Substitutions in a nanobody designed against a J domain-containing protein

The target is a J domain-containing protein from Gammaproteobacteria, possibly a single domain of it: MKISEISSLDDIQEYKKASNLRDDIQKLIFPLKTEASSDEELLSIVEFLKVKWLGFKEGPFVSRQAEFIYYLSQLEGKQRNRAIGITDEHYEDTTIARKWYKEVSQLVHPDKGGDATAFNVLRKLYEVMVDVKEDEDE

The starting nanobody, numbered sequentially and not by an antibody scheme: QVQLQESGGGLVQPGGSLRLSCAASGTSSKLGAMGWYRQAPGKERELVASIKRSDRTKYAESVEGRFTISRDNVKNTLYLQMNSLKPEDTAMYYCRDYVYDSWGQGTQVTVSS

Folding the sequences together gives this model.
Amino acid sequence: MKISEISSLDDIQEYKKASNLRDDIQKLIFPLKTEASSDEELLSIVEFLKVKWLGFKEGPFVSRQAEFIYYLSQLEGKQRNRAIGITDEHYEDTTIARKWYKEVSQLVHPDKGGDATAFNVLRKLYEVMVDVKEDEDE
Amino acid sequence: QVQLQESGGGLVQPGGSLRLSCAASGTSSKLGAMGWYRQAPGKERELVASIKRSDRTKYAESVEGRFTISRDNVKNTLYLQMNSLKPEDTAMYYCRDYVYDSWGQGTQVTVSS
């Protein structure tokens, strides 16, 4: 059972059959620390991580937010566009582009705990997709 | 990976015409959304024209009616037909593939008497 699959106290009991949930959370959130020890406290932390990190993962990134900040700020070209899910349809259908832009903005917008550099790259990509007018600037 | 190479630039008198070409290599299928950009000395690079996979086109106001973007999906080549050229059209012209986020090296267009 992965941490991202936990949604109830019963899931915590199933997880504990094979692993130490508190220790695994501690490793995942390093350098942050938690004082949580009860199953209820641990469940609250798991739910927080799932909500705060859209698409919560146990991979090489702490969160989906960190993943997309990395892609937009550190990658470029085809590799970046592929990593952030850009397809040819984004340039054909503004409904697809707007939905994608809204979703990725939730991850990288500074007001959502994101990164200004990553958000600026995202915005410039979106402007090409929809031919944004100046009076629609944020 | 897509490689782009522009050609067809040169020196032309006001009122003249040029046709720019952008050969794309490294793709096995129909070209997607692409565009032509230009950068004049001391100015920012600006969009001149774009074309979507559906062949829907957009033009900068300054070139509309004079320039035509098109492509040949068999040759994987993007074109920019430039008519009624003016000195203010003088710039380095670049093609761009949006999905690959690839740029060409540019071709110089100079409109001068």

Every structure and effect on binding described here comes from computation, not experiment.

Trial 1. The binder with K52N and V99T is a far weaker predicted hit than the starting design, which remains the parent sequence. Binder K52, in CDR2, lies against target Y91 and E92 and hydrogen-bonds to the Y91 backbone, while V99, in CDR3, rests on target D88 and Y91. The variant cannot be placed reliably. Shorter reach at 52 or added polarity at 99 could be responsible.

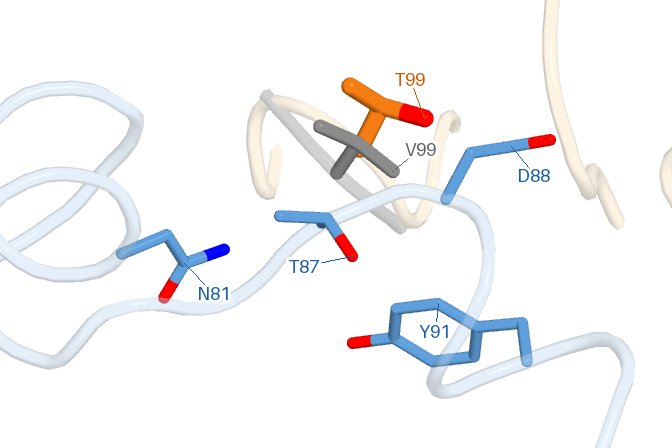
V99T overlaid on the parent pose near target N81, D88 and Y91, with the old side chain gray, the new one orange and target residues blue. The close-ups each come from a single predicted structure, whose polar contacts are dashed; only those that persist from model to model count as bonds in the text.

Trial 2. With S29F, predicted binding worsens, and the substitution is dropped. Binder S29, in CDR1, has no consistent contact with the target, and the variant's position is uncertain, so the contacts do not explain the loss.

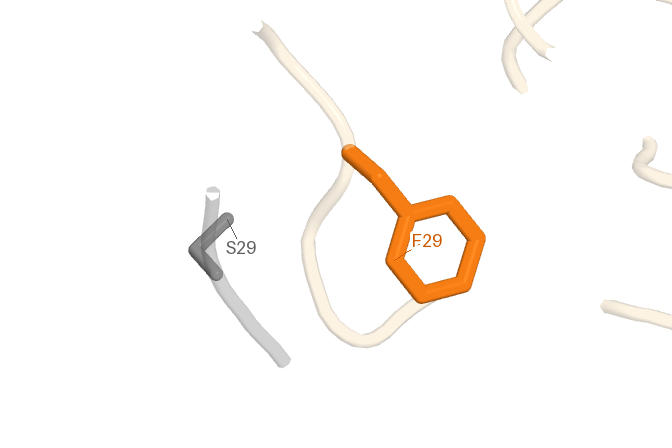
S29F overlaid on the parent pose, with no target residue near enough to draw.

Trial 3. Under R53G, modelled binding is essentially unaffected, and the parent sequence is kept. Glycine gives up the arginine's packing and its salt bridge to target D88 but keeps the backbone hydrogen bond to target E92. Binder S54 loses a hydrogen bond to E92, while binder K52 gains contacts with target V128, M129 and D131 that may compensate.

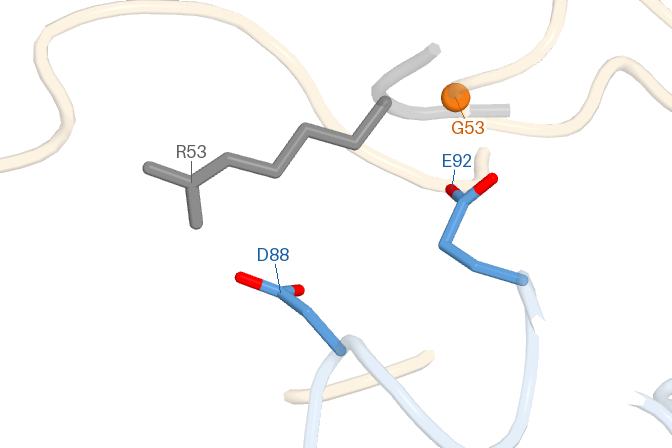
R53G beside target D88 and E92.

Trial 4. Benchmarked against the parent sequence, the A33W variant ranks far lower for predicted binding and is discarded. The methyl group of A33, in CDR1, sits against target Y91. No dependable pose emerges with tryptophan, whose indole is probably too large for this space.

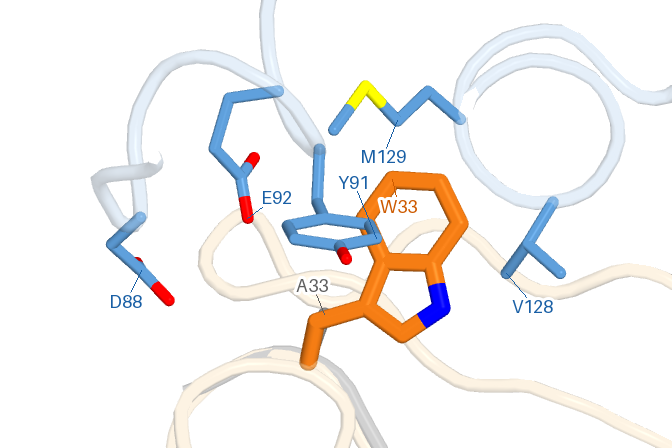
A33W overlaid on the parent pose among target D88, Y91, E92, V128 and M129.

Trial 5. With A33V in place, the binder is expected to bind less well, so alanine stays. Valine adds only two methyl groups beside target Y91, yet leaves the binding mode unresolved. The penalty is smaller than for tryptophan, consistent with a close fit that suffers as bulk increases.

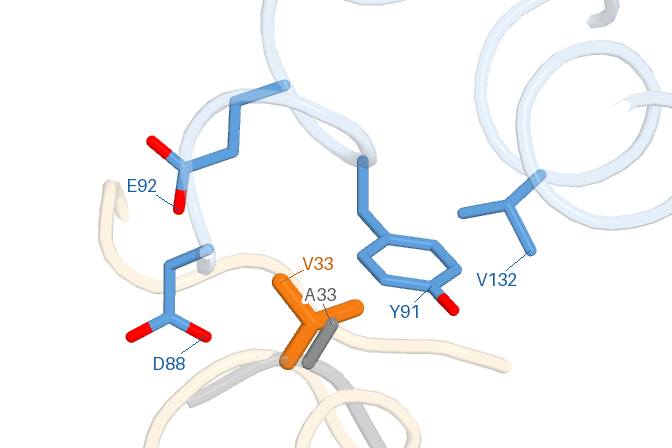
A33V near target D88, Y91, E92 and V132.

Trial 6. With Y98D, computed engagement of the target wanes, and the parent sequence stands. Binder Y98, in CDR3, lays its ring against target Y91 and V128 and hydrogen-bonds through its backbone to target N81. The variant has no reliable placement, but a short, charged aspartate is presumably a poor partner for that nonpolar surface.

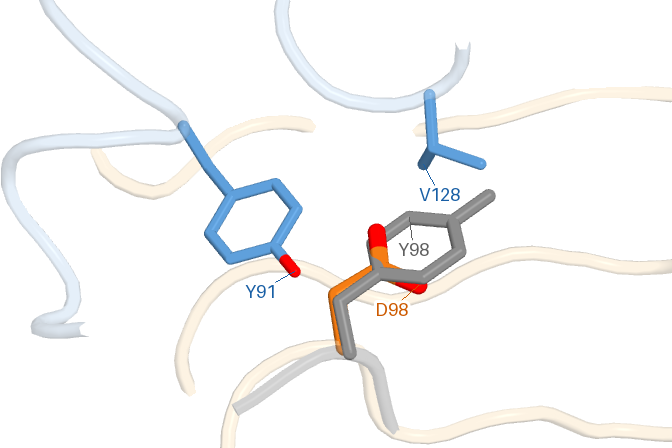
Y98D overlaid on the parent pose beside target Y91 and V128.

Trial 7. The binder with S54Y and Y98F is a much weaker predicted hit, and neither substitution is kept. Tyrosine replaces a CDR2 serine that hydrogen-bonds to target E92 through both backbone and side chain. Phenylalanine preserves the ring that meets target Y91 and V128 but lacks its hydroxyl. The variant's contacts are uncertain, and the two effects cannot be separated.

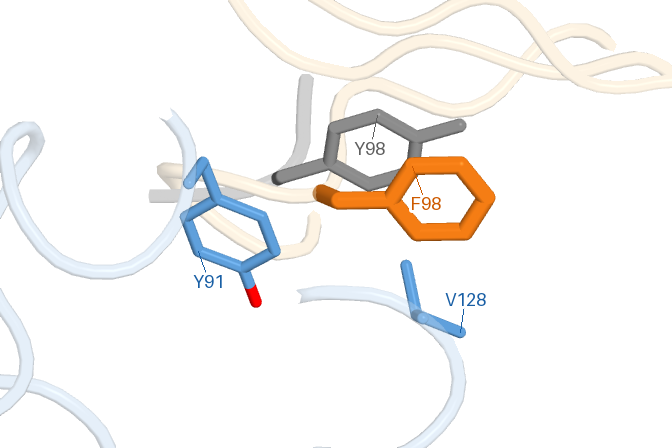
Y98F beside target Y91 and V128.

Trial 8. With R53N, predicted binding worsens sharply, and arginine stays. Asparagine cannot form the salt bridge to target D88, but neither can glycine, which is tolerated. Loss of charge alone is therefore an inadequate explanation, and no trustworthy pose is available to supply another.

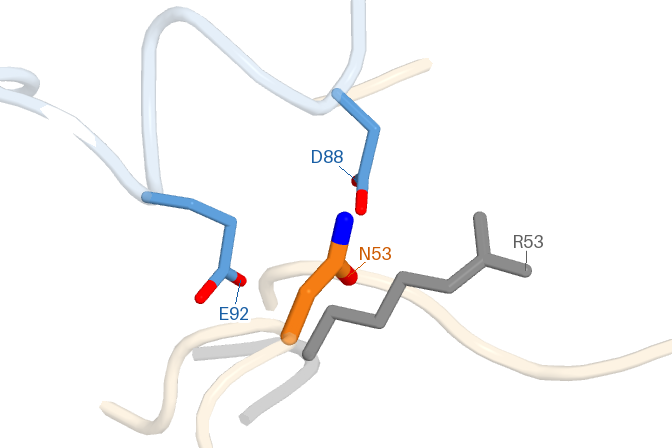
R53N overlaid on the parent pose beside target D88 and E92.

Trial 9. Under Y98V, modelled binding is far worse, and the substitution is rejected. Valine is nonpolar but lacks the reach and flat face that tyrosine presents to target Y91 and V128. Although the variant's interface is unresolved, the result suggests that hydrophobicity alone is insufficient here.

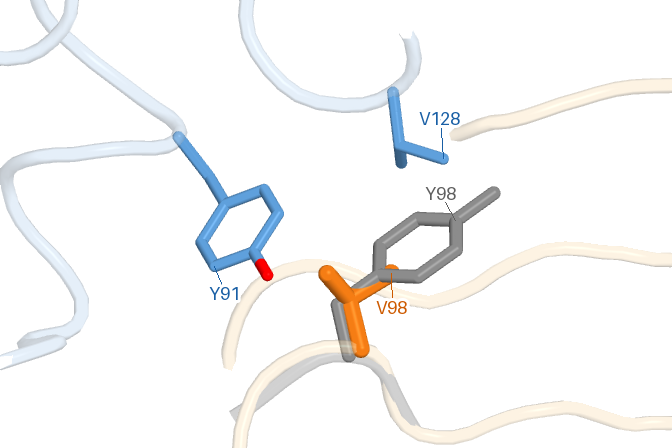
Y98V overlaid on the parent pose beside target Y91 and V128.

Trial 10. Compared with the parent sequence, the Y100D variant ranks higher for predicted binding and takes its place. Both residues at this CDR3 position lie against target K78 and share a backbone-to-backbone hydrogen bond with it. Elsewhere, binder R53 loses its packing against target D88. A carboxylate near the lysine may improve the charge match, although no salt bridge appears in the model.

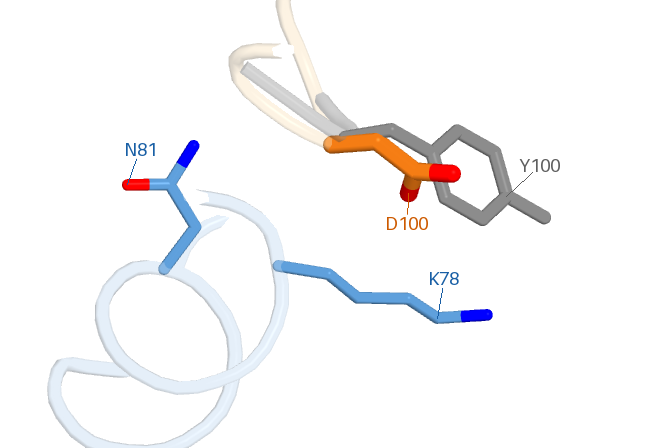
Y100D beside target K78 and N81.

Trial 11. With R53F in place, the binder is expected to bind less well, and the Y100D parent sequence is retained. Phenylalanine keeps the packing and backbone hydrogen bond with target E92 but loses the salt bridge to target D88. Since glycine manages without that bridge, the cost may lie in holding a bulky, uncharged ring beside acidic residues.

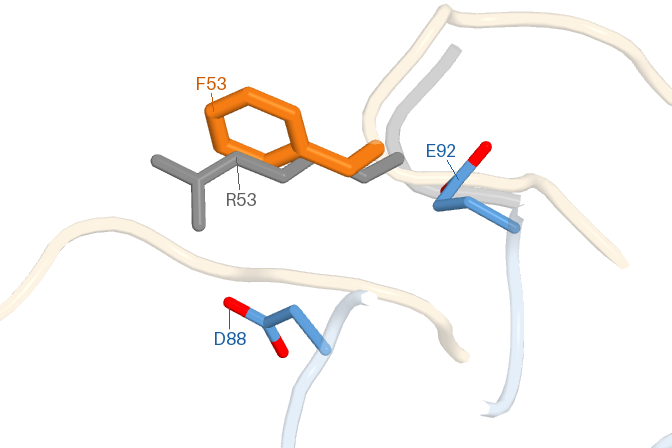
R53F beside target D88 and E92.

Trial 12. When Y98D is tried alongside D100, computed engagement falls steeply, and tyrosine again stays. The ring that meets target Y91 and V128 is removed, and the binder finds no well-defined position. A loss in both backgrounds strengthens the inference that this patch is unsuited to a small, charged group.

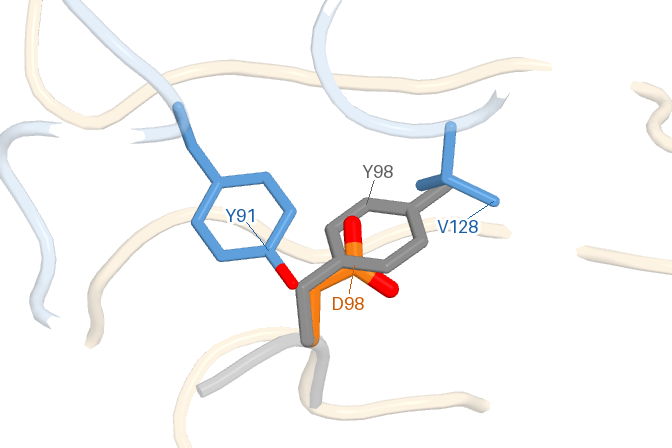
Y98D overlaid on the pose of the D100 parent, beside target Y91 and V128.

Trial 13. The binder with R53K is a predicted hit comparable to the parent sequence, which is kept. Lysine preserves the salt bridge to target D88 and the backbone hydrogen bond to target E92, while its packing shifts from E92 to D88. Either flexible cation appears to suit this acidic pair.

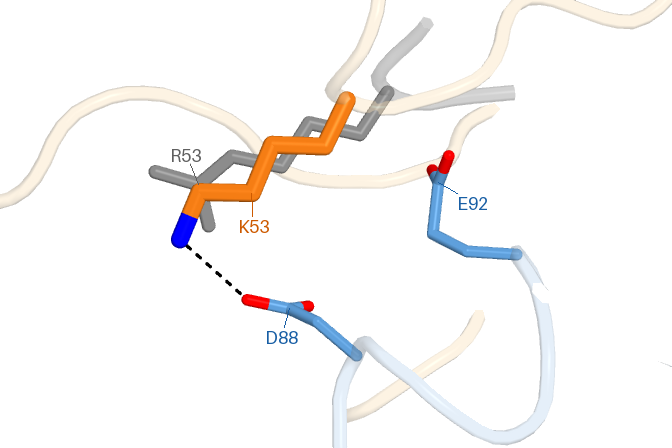
R53K beside target D88 and E92.

Trial 14. With K52R, predicted binding improves, and the substitution joins Y100D in the parent sequence. In the D100 background, the lysine only grazes target Y91 and E92. Arginine rests against Y91, hydrogen-bonds to the backbone of target V128 and forms a salt bridge with target D131. Its longer reach and broad guanidinium group probably let it serve these partners at once. Binder Y98 also gains a backbone hydrogen bond to Y91.

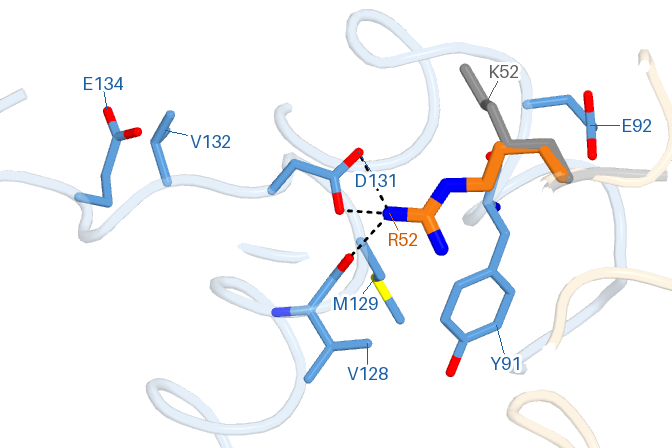
K52R among target Y91, E92, V128, M129 and D131.

Trial 15. Under S29F and D100Y together, modelled binding is far worse, and both are dropped. The variant, which cannot be positioned with confidence, restores tyrosine at the site facing target K78 and enlarges a CDR1 residue that has no regular target contact. Trials 2 and 10 suggest that both substitutions contribute, but their shares here are unknown.

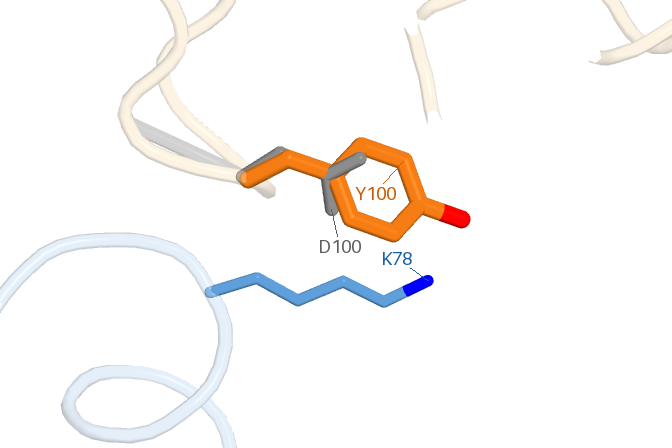
D100Y overlaid on the parent pose beside target K78.

Trial 16. Set against the parent sequence, the variant with S50G and V99L ranks higher for predicted binding, and both are carried forward. Binder S50, in CDR2, only brushes target D131, and glycine makes no lasting contact. Leucine keeps the backbone hydrogen bond to target N81 but packs against target I86 and T87 instead of D88 and Y91. The longer side chain may find a better nonpolar fit there, though neither substitution is tested alone.

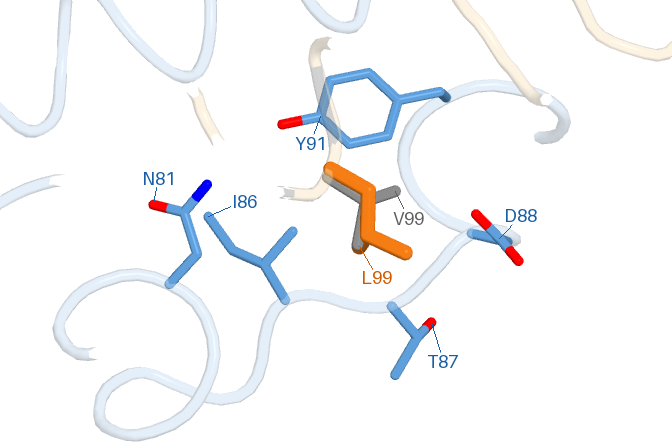
V99L among target N81, I86, T87, D88 and Y91.

Trial 17. With A33L and R53G in place, the binder is expected to bind far less well, and the parent sequence is unchanged. Leucine enlarges the side chain facing target Y91, while glycine removes the salt bridge to target D88, and no reliable pose results. Crowding at 33 would agree with trials 4 and 5, but R53G may also cost more now that binder R52 already engages target V128 and D131.

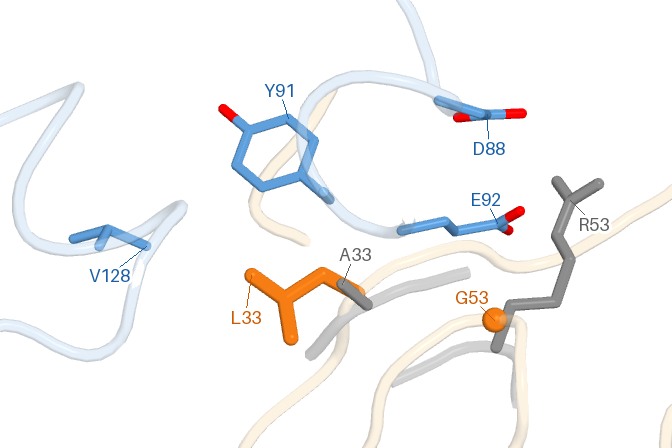
A33L and R53G near target D88, Y91, E92 and V128.

The best design carries S50G, K52R, V99L and Y100D, has a confidently modelled interface and ranks far above the start for predicted binding: QVQLQESGGGLVQPGGSLRLSCAASGTSSKLGAMGWYRQAPGKERELVAGIRRSDRTKYAESVEGRFTISRDNVKNTLYLQMNSLKPEDTAMYYCRDYLDDSWGQGTQVTVSS

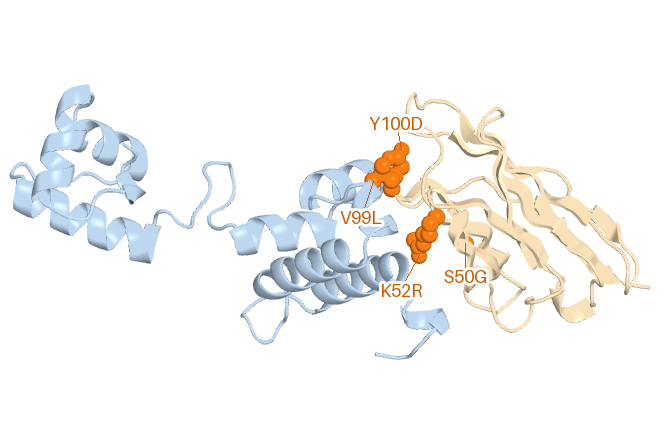
The whole final complex, with the target pale blue, the binder pale orange and the side chains that differ from the start as orange spheres.

The predictions favor a binder that packs closely around target Y91 and matches the charges on either side. At the center, they favor a small alanine at binder position 33 and a tyrosine at 98, whose ring meets target Y91 and V128. Leucine at 99 reaches target I86 and T87 and is favored in combination with glycine at 50.

CDR2 faces acidic residues. Here the preference is for arginine at 52, pairing with target D131 and the V128 backbone, and for arginine or lysine at 53, pairing with target D88, although glycine at 53 is tolerated in the starting background. Binder S54 hydrogen-bonds to target E92, and binder K58 lies against D131. The end of CDR3 faces basic residues, with binder D100 beside target K78 and binder D101 forming a salt bridge to target R80. Backbone hydrogen bonds from positions 98 to 100 tie this loop to target N81, Y91 and K78.

The predictions disfavor larger residues at binder position 33, aspartate or valine at 98, asparagine or phenylalanine at 53, and phenylalanine at 29. K52N with V99T, and S54Y with Y98F, are also disfavored, but can be judged only as pairs.